Scientist: The surface this minibinder covers is a helical patch of a bacterial GatB/YqeY domain-containing protein, mixing alanines and leucines with polar and charged side chains.

The target sequence is MLREELQKALRSAADAGDSRSAATLRLVLAALAQRDREARAAGAPGDLDDEAIRDLLREMIAQRRADIRRCEASARLEEAEREAEEIRVLERFLPTRLSEQELDAAVDQAIAELSARSLKDAGRVMALLKERYNGRIDPGAAKKRVCARLST

The starting binder, 71 residues long, is MNKEALEVYAEFGAELTEEEKKALRLFDPRYAGMLFYYIEEALEEGEKMTREDMHDLFEKGFKFFLYRLNQ

Backbone model:
Amino acid sequence: MLREELQKALRSAADAGDSRSAATLRLVLAALAQRDREARAAGAPGDLDDEAIRDLLREMIAQRRADIRRCEASARLEEAEREAEEIRVLERFLPTRLSEQELDAAVDQAIAELSARSLKDAGRVMALLKERYNGRIDPGAAKKRVCARLST
Amino acid sequence: MNKEALEVYAEFGAELTEEEKKALRLFDPRYAGMLFYYIEEALEEGEKMTREDMHDLFEKGFKFFLYRLNQ
Repeated sequence: MLREELQKALRSAADAGDSRSAATLRLVLAALAQRDREARAAGAPGDLDDEAIRDLLREMIAQRRADIRRCEASARLEEAEREAEEIRVLERFLPTRLSEQELDAAVDQAIAELSARSLKDAGRVMALLKERYNGRIDPGAAKKRVCARLST
Repeated sequence: MNKEALEVYAEFGAELTEEEKKALRLFDPRYAGMLFYYIEEALEEGEKMTREDMHDLFEKGFKFFLYRLNQ
């Protein structure tokens, strides 16, 4: 459970005196608690599942990447470095994206498993890749590869 | 609620533009309350939190609130 992993990581960072990691993880848990409260106020179940938590982490990373671009444009390199370090803390809880070689292999395997032969099958291939690799694949890069293979 | 954290939150709010201050009034008091809770928890566990650490936490929490508001 990702929520428990985040809580455990916070305790570990605090015990180790890793103040930056601890502060980053506290912010994640505060934002998570806020989202749980918002869902309950709207009449939904209040506990975000692991995929919703990953989406929260991706949002926090995206914000920091935008801040890095601004810092680099203004030659504020120490601030950019601090933001990058926080991104690395958050990325520990997200799956690593497939390399180009791994993506090629995954596409070939999915096509073979489904006996996919033509572009009519592309949707089924993409659905399998999404299910199996959830968040580890660039959908555009995967679709390009799938369509190229099924067009020949 | 930690007295120093309250002082830092007030200082943070005073640094904002008038447009940001309008957004701060919409900032969920319970979200700010969760940040105060985590500051207090950190101090109870013996972690040293400077005024700069508290300010950074409030700033990043508010920036994330604004990010979500604008999506």

Colleague: Its second and third helices lie across that patch. Every structure and binding effect here comes from computation rather than measurement. Each mutant is compared with the parent sequence, the best binder so far, and only an improvement is carried forward.

Scientist: Binder E45 only grazes target A14 and R26. Would E45->L tighten or loosen the grip?

Colleague: Loosen it greatly, the prediction says, with no reliable bound arrangement. Perhaps negative charge near target R26 matters even without close contact.

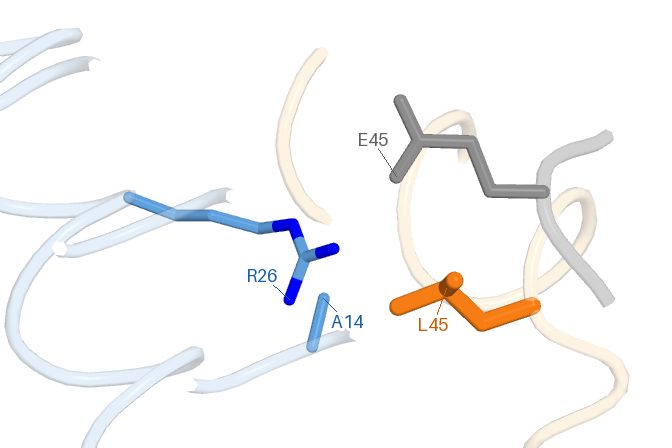
E45->L near target A14 and R26, with the old side chain gray, the new one orange and target residues blue. Each close-up shows one of several predicted models, with close polar atoms joined by dashes; the discussion ignores those that don't recur across predictions.

Scientist: Binder Y67 rests against target E59 and Q63. With Y67->K, is binding tightened or loosened?

Colleague: Seemingly neither, as modelled. The lysine finds no lasting partner and binder K63 loses its salt bridge to target D67, but binder L57 and K60 reach target L27, which may compensate.

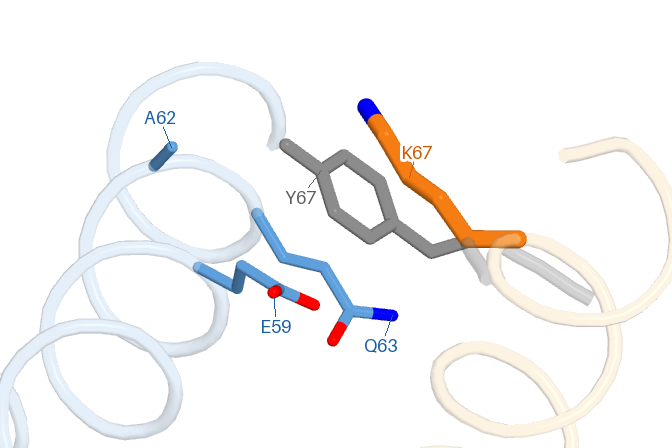
Y67->K beside target E59, A62 and Q63.

Scientist: Binder F64 nestles among target A31, L56, E59 and M60. F64->S: keep or toss?

Colleague: Predicted binding hardly moves, so F64 stays. Serine gives up those contacts, while binder L57 and K60 again meet target L27, possibly offsetting the loss.

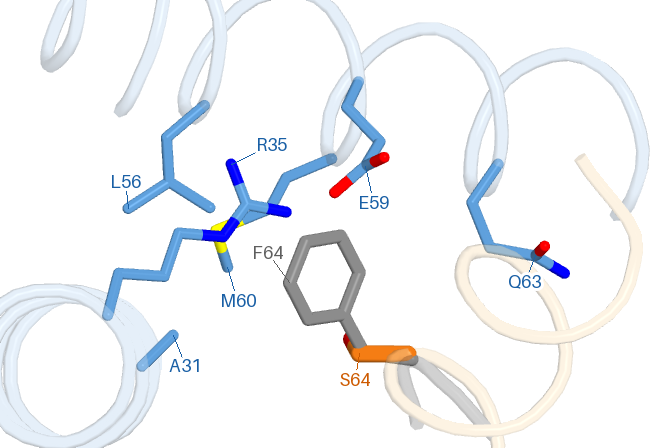
F64->S among target A31, L56, E59 and M60.

Scientist: Binder Y38 lies on target R26, L29 and A30, K63 pairs with target D67, and R68 touches target R35 and pairs with E38. What do Y38->F, K63->E and R68->M do to the grip?

Colleague: They are predicted to loosen it sharply, and no dependable complex emerges. Glutamate may repel target D67, but the three effects can't be separated.

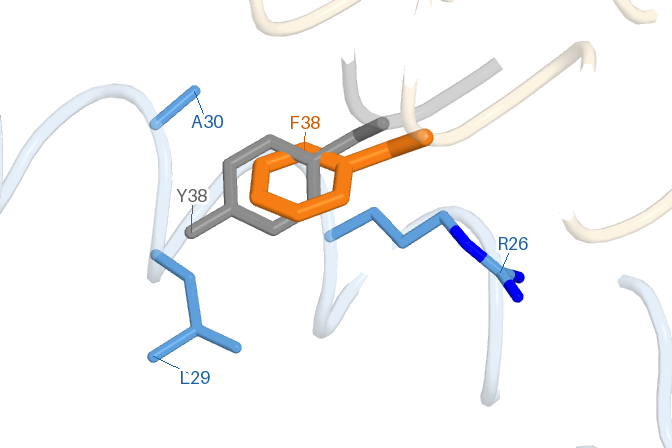
Y38->F beside target R26, L29 and A30.

Scientist: Binder A42 just brushes target R26. With A42->E, is binding tightened or loosened?

Colleague: Much loosened, by the look of the model, which can't place the binder reliably. An acid near arginine sounds attractive, but this spot may lack room for it.

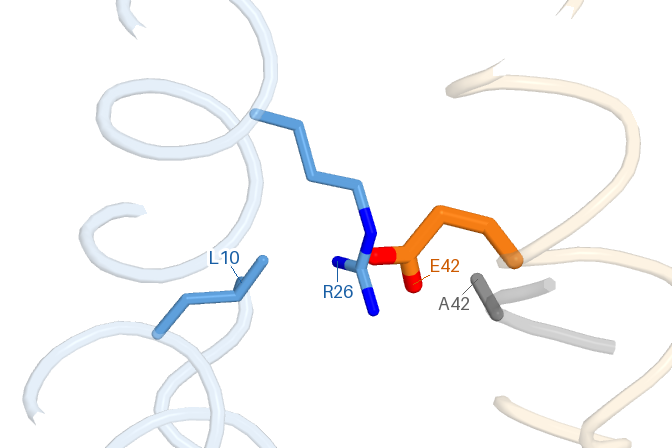
A42->E near target L10 and R26.

Scientist: Binder A42 and E45 skirt target R26, and K63 bridges to target D67. A42->M, E45->K and K63->L: keep or toss?

Colleague: Toss; computed binding is far worse, and the placement is uncertain. Crowding, repulsion from target R26 or the missing salt bridge could each contribute.

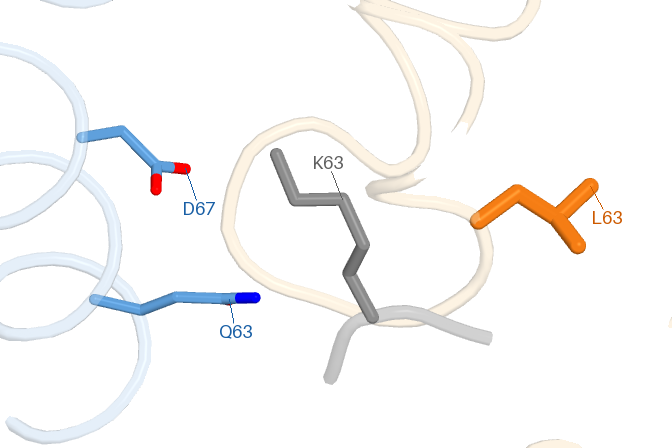
K63->L beside target Q63 and D67.

Scientist: Back to binder Y67, on target E59 and Q63. Would Y67->W tighten or loosen the grip?

Colleague: Tighten it considerably, in the prediction, and this becomes the parent sequence. Tryptophan holds both contacts and adds target A62, while binder L57 and K60 settle against target L27. The larger ring probably buries more of the helix than tyrosine or lysine can.

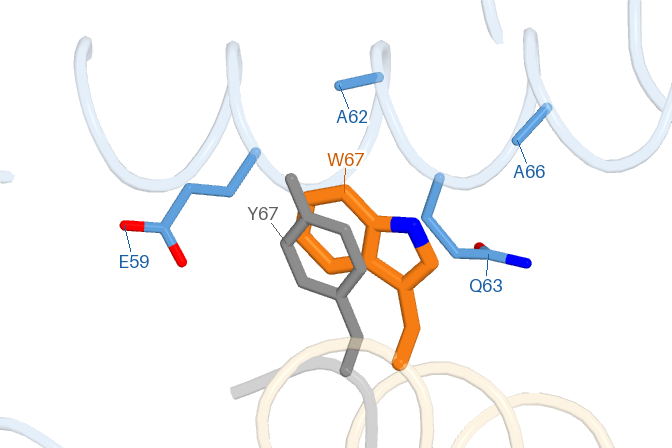
Y67->W against target E59, A62 and Q63.

Scientist: Binder Y31 leans on target Q34, while A42 brushes target R26 and the loop residue E47 forms a salt bridge with it. With Y31->E, A42->G and E47->R, how does binding fare?

Colleague: Far worse, as computed, with no trustworthy arrangement. Reversing the charge beside target R26 is one suspect, though glycine may also destabilize the second helix.

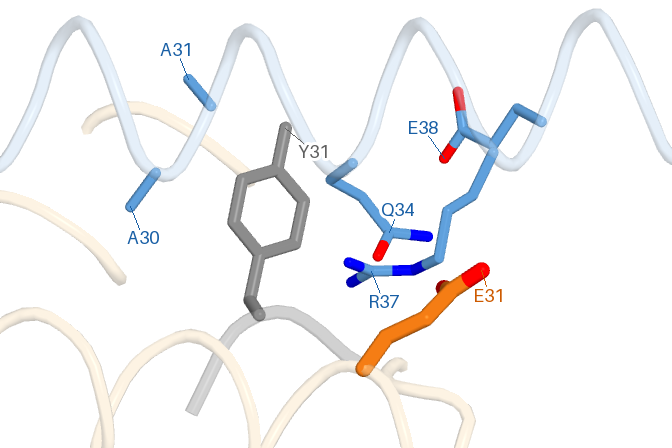
Y31->E near target Q34, R37 and E38.

Scientist: Binder M34 covers target A30, A33 and R37, L35 touches target A30, and R68 sits against target R35, now pairing with E59. M34->D, L35->V and R68->K: keep or toss?

Colleague: Toss; predicted binding worsens. Aspartate meets target Q34 and bridges to R37, but valine loses contact, and lysine drops the salt bridge while staying near positive target R35. Those losses may outweigh the gain.

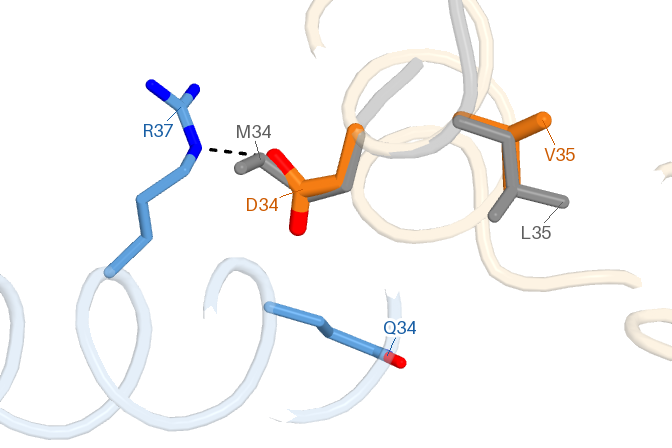
M34->D and L35->V with target Q34 and R37.

Scientist: Take binder R68 alone, between target R35 and E59. Would R68->Q tighten or loosen the grip?

Colleague: Likely neither, according to the model. Glutamine only skims both residues, so losing an attraction may cancel relieving a repulsion.

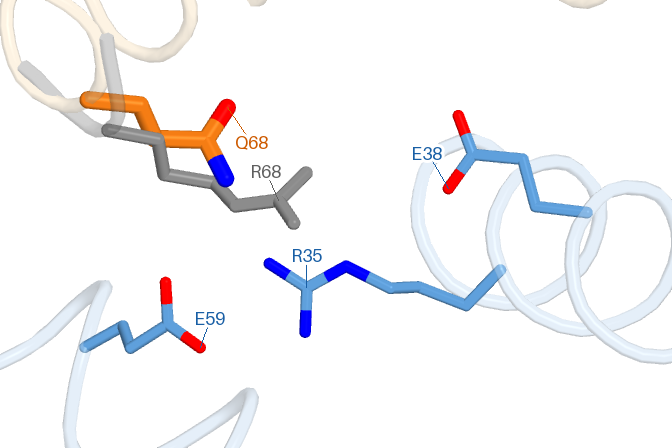
R68->Q near target R35, E38 and E59.

Scientist: Binder M34 and R68 still have those contacts, and G61 grazes target L27. With M34->D, G61->A and R68->Q, is binding tightened or loosened?

Colleague: Tightened, by the look of the prediction, so all three enter the parent sequence. Aspartate touches target A30 and bridges to R37, while alanine and glutamine make only slight contact. The new charge pair or a steadier third helix could help, but no single change can take the credit.

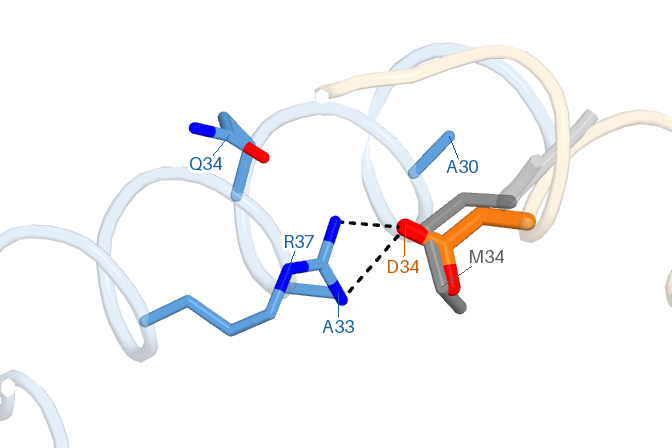
M34->D beside target A30, A33, Q34 and R37.

Scientist: Binder R30 skims target R37, L35 touches target A30, and K60 lies on target L27 while pairing with E83 and E86. R30->K, L35->V and K60->R: keep or toss?

Colleague: Either; expected binding is about level, so the parent sequence stands. Binder K30 makes a backbone hydrogen bond to target R37, and valine eases off target A30. Arginine retains both salt bridges but approaches positive target R64 and R82, so gains and costs may balance.

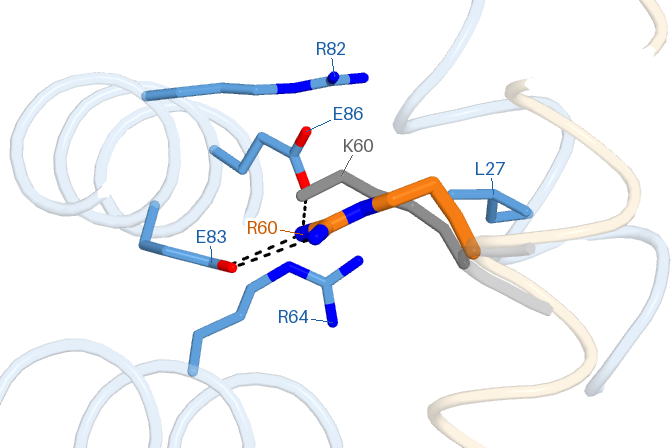
K60->R among target L27, R64, R82, E83 and E86.

Scientist: Binder Y31 now covers target A30, A31 and Q34, A42 brushes target R26, and F64 contacts target L56, E59, M60 and Q63. Would Y31->L, A42->Y and F64->H tighten or loosen the grip?

Colleague: Loosen it severely, as modelled, leaving no convincing complex. Bulk at binder position 42 or poorer packing at the other two sites could be responsible.

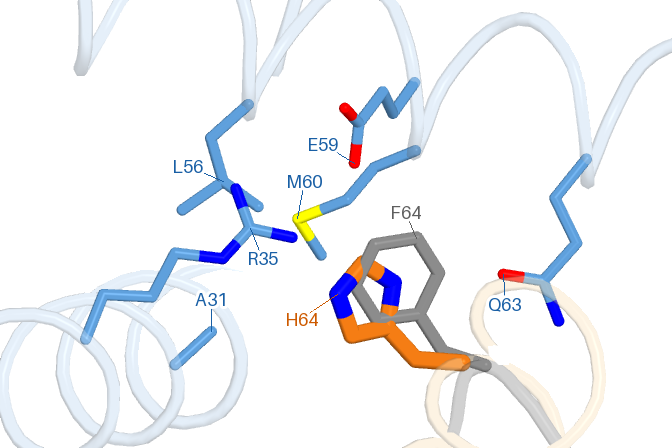
F64->H among target L56, E59, M60 and Q63.

Scientist: Binder D34 pairs with target R37, M49 in the loop grazes target R26, and F64 occupies that same patch. With D34->Y, M49->W and F64->L, what happens to binding?

Colleague: It is predicted to weaken greatly. Tyrosine trades the salt bridge for packing, tryptophan reaches target A23, and leucine holds only target L56 and M60. Binder W67 also slips off target A62. The added bulk apparently can't repay those losses.

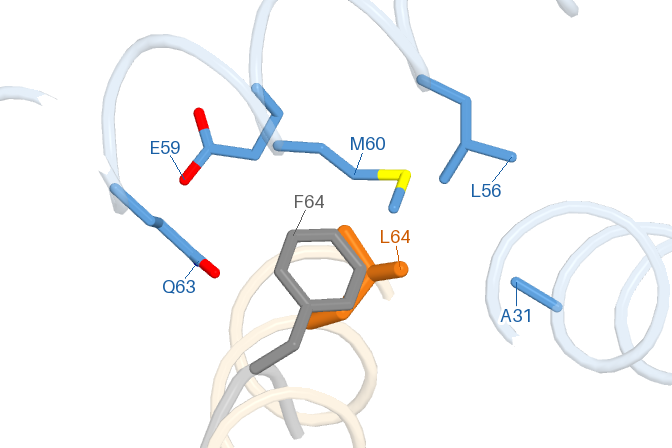
F64->L beside target L56, E59, M60 and Q63.

Scientist: Binder R30 and A42 lightly touch target R37 and R26 respectively, and F64 spans target L56 to Q63. R30->Y, A42->F and F64->L: keep or toss?

Colleague: Toss; computed binding falls steeply. Phenylalanine meets target S19, A22, A23 and R26, but the binder shifts, and its Y31 and D34 leave target A30. The new contacts may come at the expense of the overall fit.

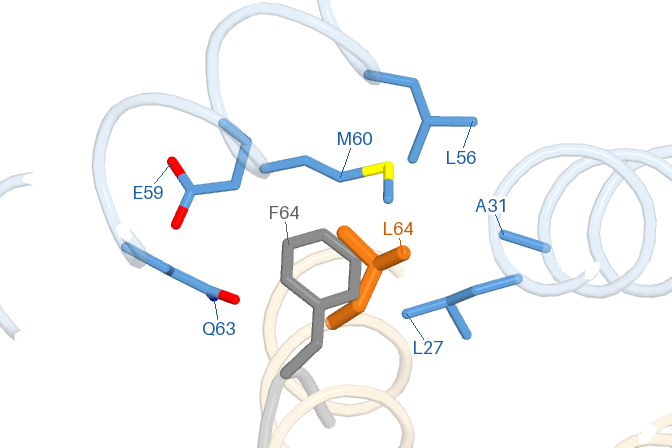
F64->L among target L27, A31, L56 and M60.

Scientist: Again binder A42, at the edge of target R26. Would A42->S tighten or loosen the grip?

Colleague: Loosen it a great deal, the model suggests. Serine touches target L10 and hydrogen-bonds to target R26, which loses its salt bridge with binder E47. Even a small replacement here may disturb that pairing.

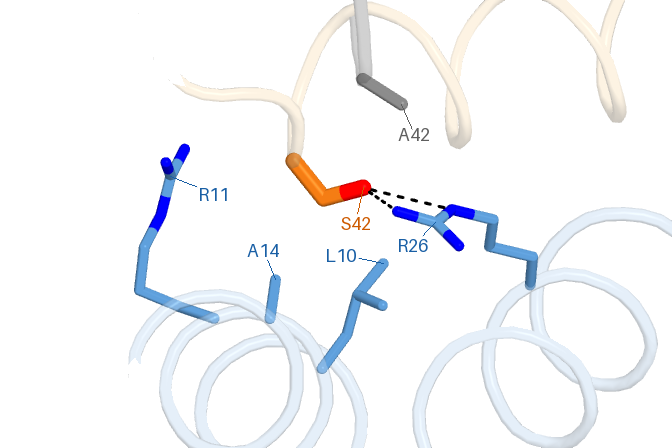
A42->S near target L10, A14 and R26.

Scientist: Binder E47 pairs with target R26, M49 grazes that arginine, and R30 skims target R37. With R30->K, E47->G and M49->L, is binding tightened or loosened?

Colleague: Greatly loosened, going by the prediction. Lysine gains a backbone hydrogen bond to target R37, leucine stays marginal, and glycine has no lasting contact. The lost salt bridge is a plausible cause, though it isn't isolated.

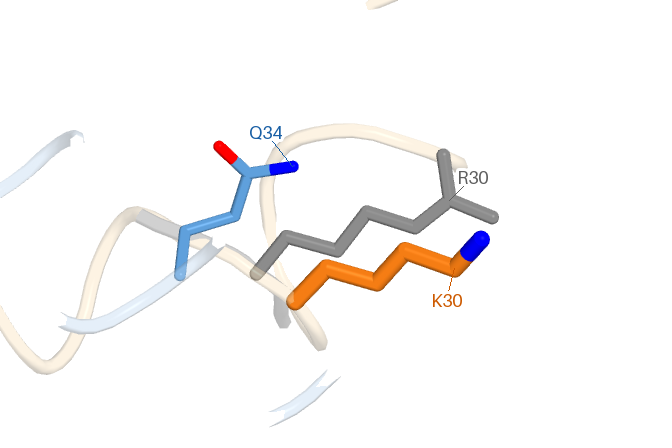
R30->K with target Q34.

Scientist: Binder Y31 covers target A30, A31 and Q34, D34 bridges to target R37, and H55 has no regular target partner. Y31->E, D34->A and H55->W: keep or toss?

Colleague: Toss; modelled binding worsens. Glutamate still touches target Q34 but sits near negative target E38, alanine can't form the bridge, and tryptophan finds no partner. Poorer charge matching may explain it.

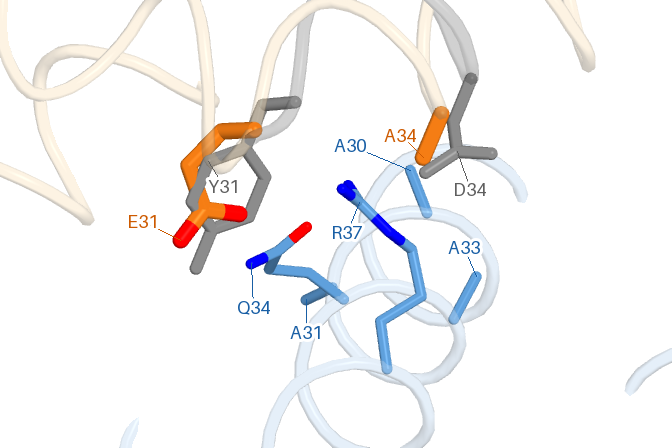
Y31->E and D34->A beside target A30, Q34 and R37.

Scientist: Binder R30 borders target R37, A42 borders target R26, and F64 lies over target L56 and M60. Would R30->Y, A42->L and F64->S tighten or loosen the grip?

Colleague: Loosen it sharply, as predicted. Tyrosine grazes target Q34, leucine grazes target L10, and serine hydrogen-bonds to target Q63. Binder Y31 and D34 come off target A30. Since F64->S alone is neutral in the starting binder, a disturbed second helix seems a likelier cause.

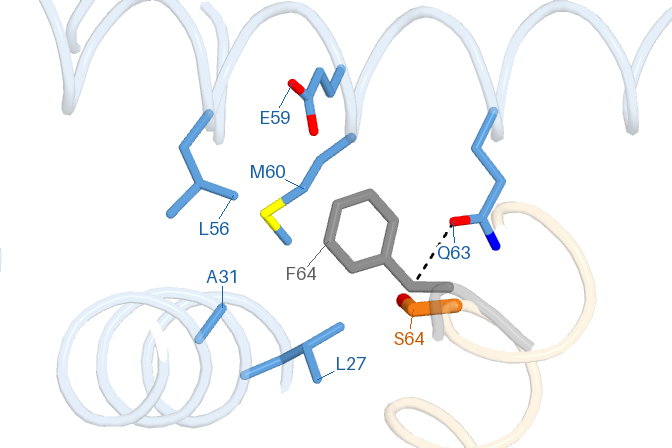
F64->S among target L56, E59, M60 and Q63.

Scientist: Which design comes out best?

Colleague: The one carrying M34->D, G61->A, Y67->W and R68->Q. It is predicted to bind far better than the start, with a confidently modelled interface.

Its sequence is MNKEALEVYAEFGAELTEEEKKALRLFDPRYAGDLFYYIEEALEEGEKMTREDMHDLFEKAFKFFLWQLNQ

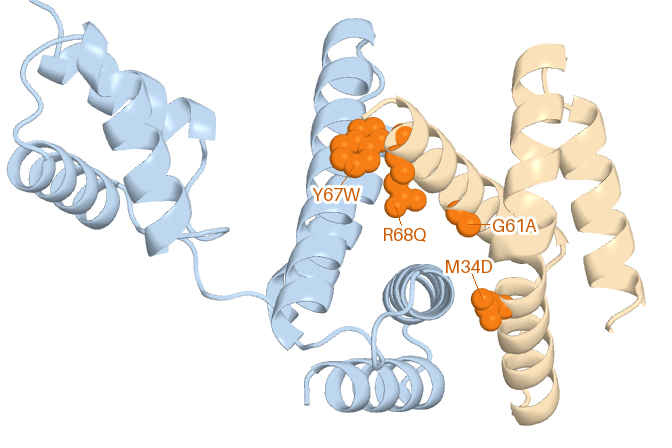
The final complex, with the target pale blue, the binder pale orange and side chains that differ from the start as orange spheres.

Scientist: So what does this target want from a binder?

Colleague: The predictions favor tryptophan at binder position 67, over target E59, A62 and Q63, the only improvement traced to one change. They also favor matched charges: acids at binder 34 and 47 for target R37 and R26, and bases at binder 60 for target E83 and E86 and at binder 63 for target D67. Aromatic and nonpolar side chains supply the packing, with binder Y31, L35, Y38 and L57 along the target helix from A23 to Q34, and binder F64 on target L56 and M60, though that ring seems dispensable in the starting design.

They argue against an acid at binder 31, on evidence from combined changes only, and above all against disturbing the surroundings of target R26. There they favor keeping binder E45, E47 and A42; every mutant that replaces this alanine is predicted to bind far worse, although it scarcely touches the target.